# Side-chain swaps in a minibinder against a DUF1934 protein

The site on this DUF1934 domain-containing protein from Oscillospiraceae poses a problem of mixed chemistry. Its strands and loops present aromatic and aliphatic side chains alongside charged groups and exposed backbone. A binder has to cover that surface while compensating for the water it displaces from polar atoms. All structures here are modeled, so every effect on binding is a prediction rather than a measurement.

Target sequence: MDIKDVDIKLVSRQYEDFDDDPANYEQTEVLSVGTYKKTADGYVIEYEESEATGFEGCTTRIESFGKKKVVMSRRGSVSSELVIEPGEKHHCVYGTLYGNFEVGVEARKVSDKLTDDGGRLTFTYVVDVNSGLIGTFDIDIQLKIR

Starting minibinder, 75 residues: GIPPSVRQLAEELLKILAARGLPPQNVRAEIIEGLEGDETTWDVRVLNIRGRVLLSQKPSARQREIYRRKQEAAQ

Each candidate is made from, and compared with, the reference, meaning the best design up to that point. Swaps always refer to the binder, and target residues are identified as such.

## 1. R20L

In the R20L variant, predicted binding is far stronger than in the starting design. In helix 1, R20 lies against target L82, Y94 and V103 and forms hydrogen bonds with target E81, Y94 and Y125. Leucine gives up those bonds and settles against target Y94, V103 and V127, suggesting that this hydrophobic patch prefers a compact nonpolar group to a partly buried charge. Elsewhere, binder L17 reaches target I134, while binder A19 and N26 gain hydrogen bonds to target S80 and Q14, respectively. R20L is carried forward.

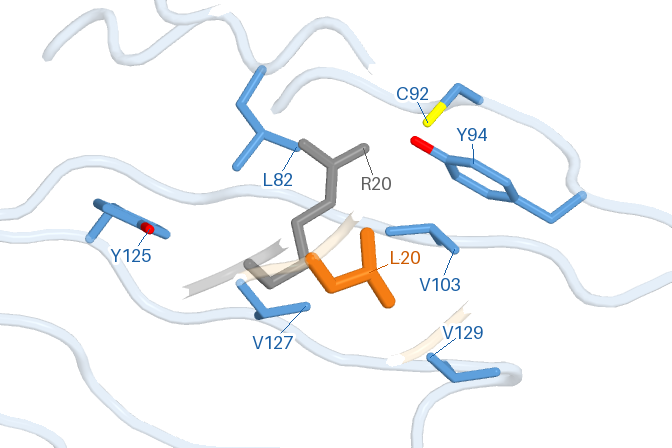
R20L near target Y94, V103 and V127, with the old side chain in gray, the new one in orange and target residues in blue. In every panel, a dashed line is a polar contact in that particular model; the text counts only contacts that most of the models share.

## 2. R64V

R64V, when compared with the reference, produces tighter predicted binding. Both side chains touch target Y98 from helix 2. With valine present, binder Y67 also gains contact with that ring and a hydrogen bond to the backbone of target L97. The smaller residue may let the helix sit more snugly against this target loop. R64V joins the reference.

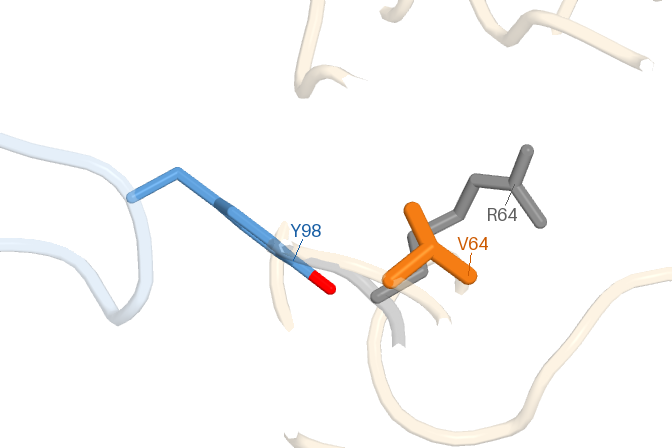
R64V beside target Y98.

## 3. L22V

Assuming the binder acquires L22V, the complex is expected to be about as stable as before. Valine at this loop position meets target Q14 and F137 just as leucine does, although binder N26 loses its hydrogen bond to target Q14. A shorter hydrophobic side chain appears sufficient but offers no advantage, so L22 stays.

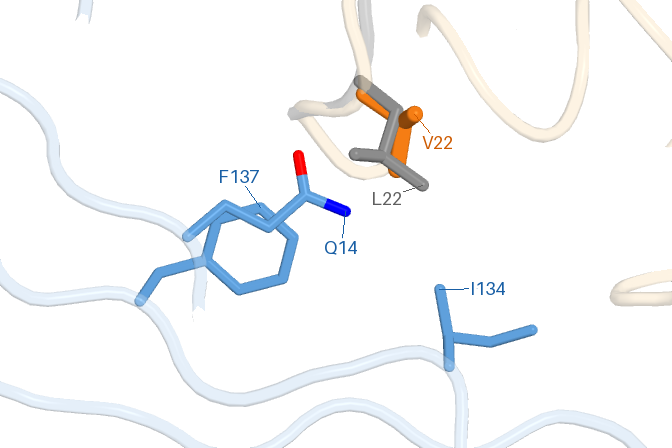
L22V with target Q14, I134 and F137.

## 4. I49R

With I49R in place, the target is predicted to be engaged about as well as by the reference. Binder I49, in a loop, rests against target E26. Arginine keeps that contact and adds a salt bridge, whose benefit may be offset by the cost of desolvating the charges and ordering a flexible side chain. The swap is not kept.

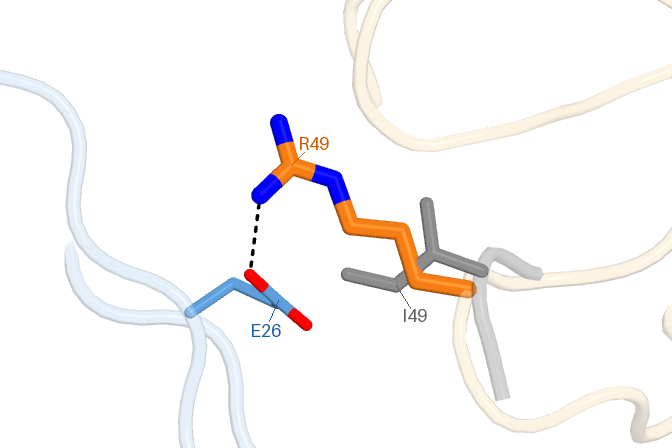
I49R next to target E26.

## 5. Q25S+I49R

In the Q25S+I49R variant, modeled binding is about as strong as in the reference. Binder Q25, another loop residue, only grazes target A52, T53 and G54, and serine makes no lasting contact there. R49 again pairs with target E26. The combination behaves much like I49R alone, and neither swap is retained.

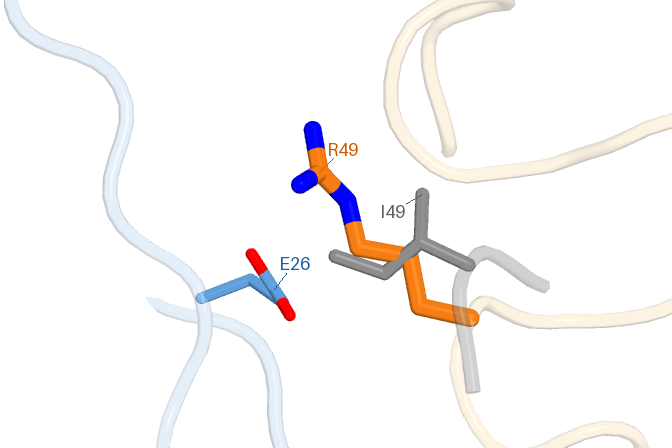
The I49R swap of this pair, with target E26.

## 6. A18S

A18S produces predicted binding roughly equivalent to that of the reference. In helix 1, alanine touches target F55 and V78. Serine keeps the former contact, loses the latter and gains a hydrogen bond from its backbone to target R74. The small changes in packing and polar contact plausibly cancel, and A18 remains.

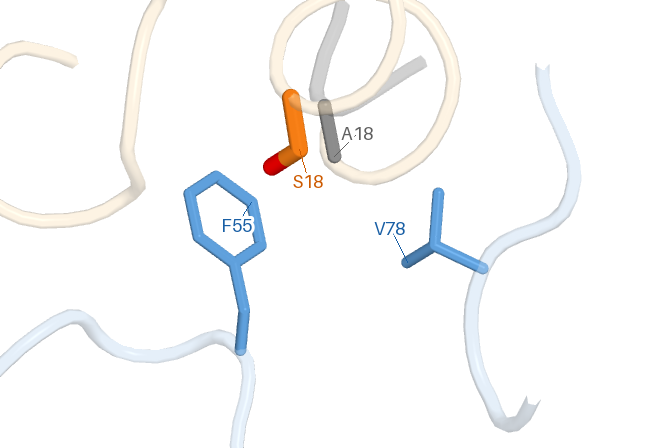
A18S beside target F55 and V78.

## 7. I16E

If the binder acquires I16E, the complex is predicted to be far less stable. This helix 1 isoleucine lies against the rings of target Y94 and F101. Glutamate reaches the same residues, while binder A19 loses contact with target Y94. The likely penalty is chemical: a carboxylate sheds water to sit against aromatic rings that offer no compensating charge. The reference keeps I16.

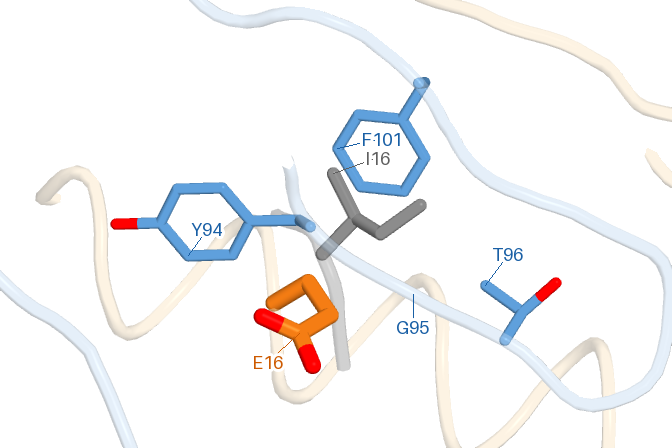
I16E among target Y94, T96 and F101.

## 8. L22I

With L22I in place, the modeled binder engages the target about as well as the reference does. Isoleucine preserves the loop's contacts with target Q14 and F137, and the hydrogen bond from binder N26 to target Q14 disappears, as it does with valine. Position 22 seems tolerant of different aliphatic shapes. The reference is unchanged.

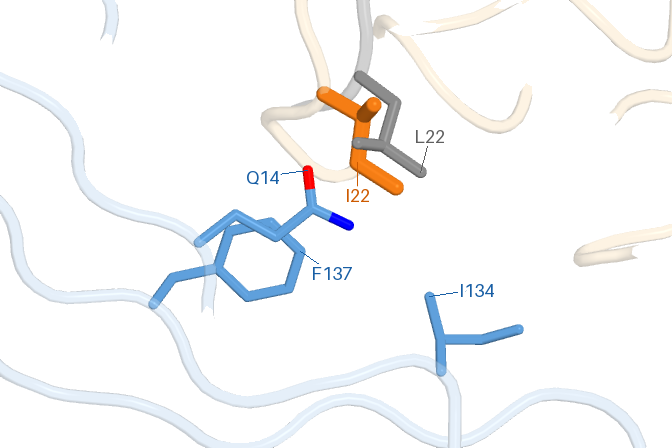
L22I with target Q14, I134 and F137.

## 9. E12D

In the E12D variant, computed binding is about as strong as in the reference. Either acid in helix 1 touches target T96 and hydrogen-bonds to the backbone of target L97, so the shorter chain apparently does the same job. Binder V64 loses contact with target Y98 at no evident cost. E12 stays.

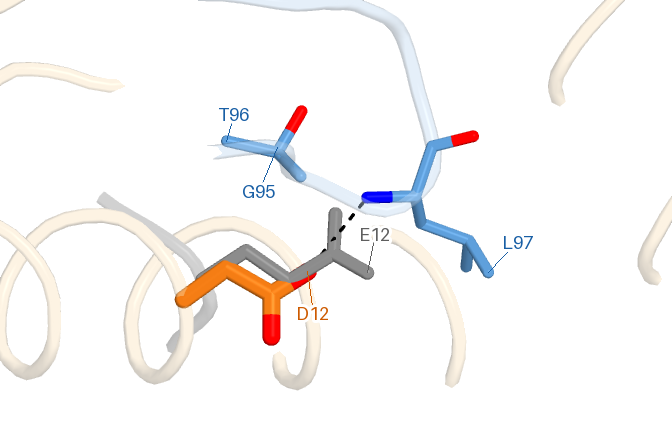
E12D alongside target G95, T96 and L97.

## 10. Q25S

Q25S alone, compared with the reference, produces essentially equivalent predicted binding. Shortening this loop residue removes its faint contacts with target A52, T53 and G54. As in candidate 5, those contacts appear to contribute little. The swap is not carried forward.

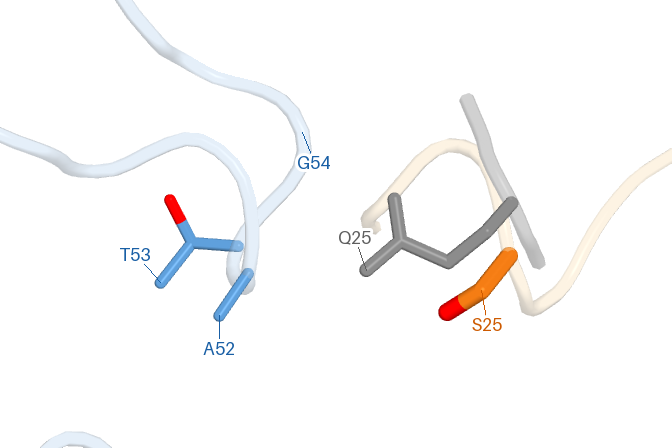
Q25S near target A52, T53 and G54.

## 11. S5L+P24S

Assuming the binder acquires S5L+P24S, the complex is expected to be more stable. In helix 1, S5 touches and hydrogen-bonds to target Y98, whereas leucine only brushes it. In the loop, P24 simply rests on target G54, while serine adds backbone-to-backbone and side-chain-to-backbone hydrogen bonds to it. Binder P23 and Q57 gain packing against target G54 and T96, respectively, and binder Q8 and E12 lose contacts around target L97.

Serine supplies an amide NH and a hydroxyl that proline lacks, which is a plausible source of the gain, but neither swap is tested alone. Both enter the reference.

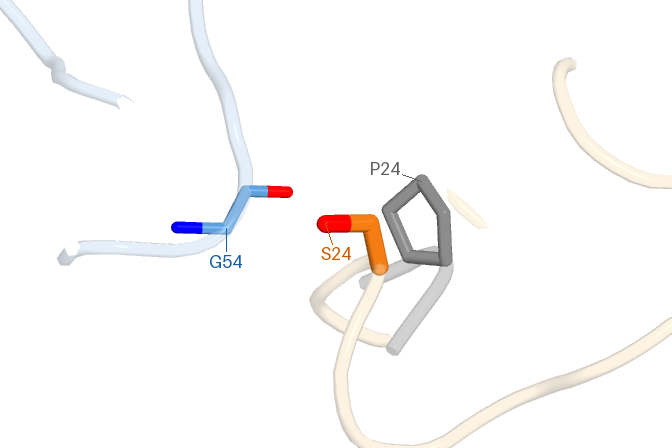
The P24S swap of this pair, with target G54.

## 12. G21L

With G21L in place, predicted engagement of the target is far worse than with the reference. The loop glycine sits lightly against target F55, R74, Y125 and F137. Leucine contacts target F137 and hydrogen-bonds through its backbone to target R74, but binder P23 leaves target G54 and F55, and binder S24 loses its backbone bond to target G54. A bulky side chain probably displaces the loop, so G21 is retained.

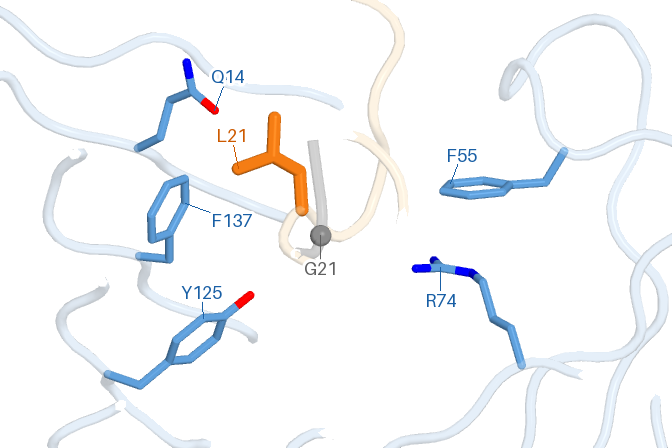
G21L among target F55, R74, Y125 and F137.

## 13. G21M+L55Y

In the G21M+L55Y variant, modeled binding is far weaker than in the reference. Methionine makes the same contacts with target R74 and F137 as leucine does at position 21. In strand 3, tyrosine keeps the contacts of binder L55 with target F101 and V129. The binder shifts as a whole, gaining some contacts but losing those of its L9, A18 and A19 with target T96, V78 and Y94. Crowding at position 21 would fit candidate 12, though the effect of L55Y cannot be separated. Neither swap is kept.

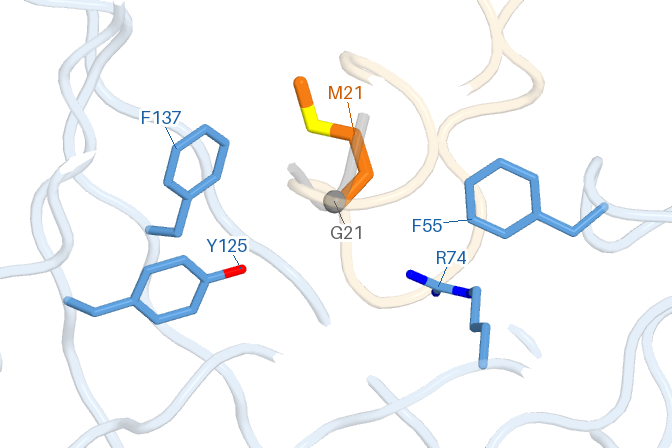
The G21M swap of this pair, with target F55, R74, Y125 and F137.

## 14. Y67V

Y67V produces predicted binding about equivalent to that of the reference. Valine in helix 2 still touches target L97 and Y98 but cannot make the tyrosine's hydrogen bond to the target L97 backbone. Binder E12 regains a bond to that backbone and contact with target T96, which may compensate. Y67 remains.

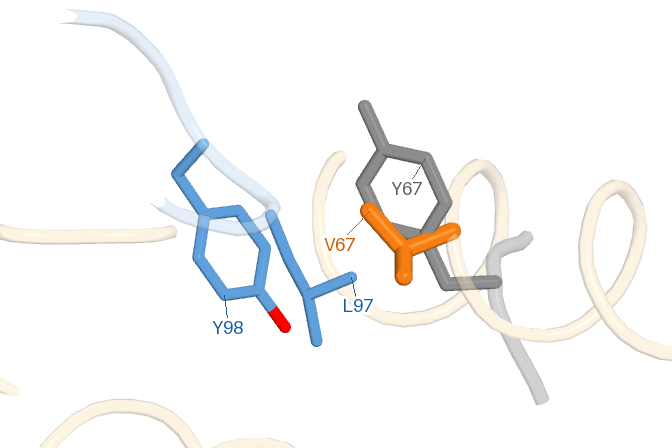
Y67V beside target L97 and Y98.

## 15. L9M+S24A

If the binder acquires L9M+S24A, the complex is expected to be far less stable. In helix 1, L9 touches target T96 and Y98, while methionine keeps only the tyrosine. Alanine at loop position 24 loses the serine's hold on target G54. Binder Q57 also parts from target T96 and Y98, although new contacts form elsewhere. Separate regions of the interface are disturbed, and either swap or both could be responsible. Both are dropped.

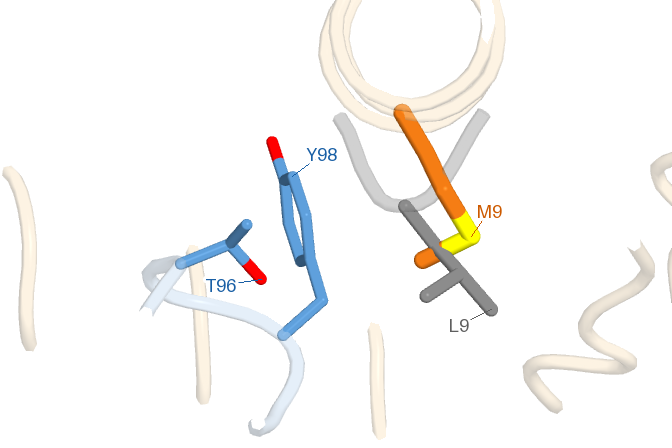
The L9M swap of this pair, with target T96 and Y98.

## 16. R50P

With R50P in place, the target is predicted to be engaged far less well than by the reference. The loop arginine forms a salt bridge with target E26, whereas proline touches target E16 instead. Binder S24 also loses its contacts with target G54. Removing the charge pair is a likely cause, and proline's restricted backbone may add to the cost. R50 stays.

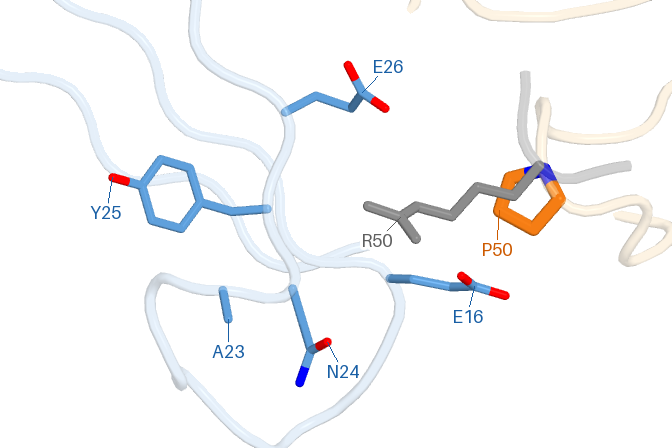
R50P near target E16, N24, Y25 and E26.

## 17. S24D

In the S24D variant, computed binding is weaker than in the reference. Serine hydrogen-bonds to the backbone of target G54, but aspartate only skims that residue. A carboxylate cannot replace a hydroxyl as a hydrogen-bond donor, which may explain why the loop loosens. A new backbone bond from binder A19 to target S80 does not make up the difference, and S24 is kept.

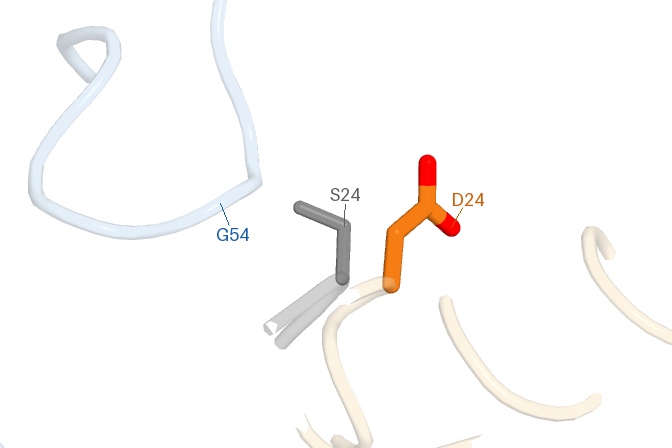
S24D beside target G54.

## 18. Q25D

Q25D, when compared with the reference, produces looser predicted binding. Glutamine grazes target T28, A52, T53 and G54, and aspartate only the alanine. Neighboring binder S24 loses its hydrogen bonds to target G54, and binder A18 leaves target V78. Since serine at position 25 is tolerated in an earlier reference, the likelier problem is that aspartate unsettles the loop, rather than that glutamine's contacts matter. Q25 remains.

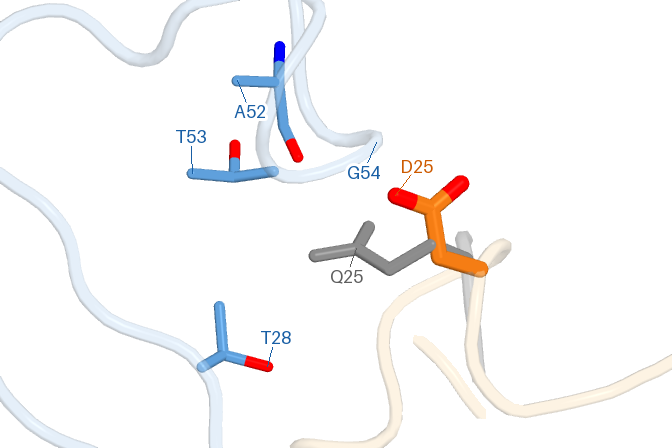
Q25D near target T28, A52, T53 and G54.

## 19. R50L

Assuming the binder acquires R50L, the complex is predicted to be far less stable. Leucine cannot form this loop's salt bridge with target E26. The variant cannot be placed reliably on the target, so its contacts offer no explanation. Together with R50P, however, the result suggests that losing arginine matters even without proline's backbone constraint. The swap is not kept.

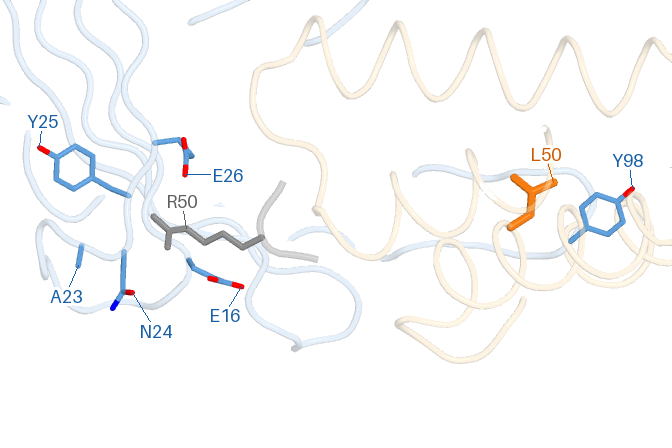
R50L laid onto the reference's pose, with target E16, N24, Y25 and E26.

## What this target wants from a binder

The best design overall is candidate 11, which carries S5L+R20L+P24S+R64V. It is predicted to bind far better than the start, and its interface is modeled with confidence.

Final sequence: GIPPLVRQLAEELLKILAALGLPSQNVRAEIIEGLEGDETTWDVRVLNIRGRVLLSQKPSARQVEIYRRKQEAAQ

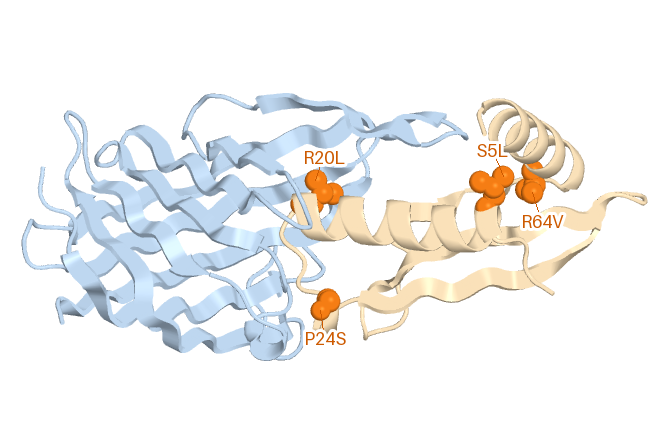
The final complex, with the target in pale blue, the binder in pale orange and side chains that differ from the start as orange spheres.

The predictions favor a nonpolar face on helix 1. Binder L9, L13, I16 and L20 together cover target Y94, Y98, F101, V103 and V127, and a charged residue at position 16 or 20 fares much worse than the aliphatic one. Binder L54 and L55 extend this surface to target I134 and V129. Around target T96, L97 and Y98, binder Q57 and Y67 combine packing with hydrogen bonds, and valine is preferred to arginine at nearby position 64.

In the loops, the predictions favor glycine at binder position 21, a serine at 24 that can bond to the backbone of target G54, and an arginine at 50 to pair with target E26. They disfavor bulk at 21, aspartate at 24 or 25, and proline or leucine at 50. Binder positions 12, 18, 22, 49 and 67 tolerate the alternatives tried. An added contact alone, even a salt bridge, does not ensure better predicted binding: its chemistry has to suit the surface, and the neighboring contacts matter too.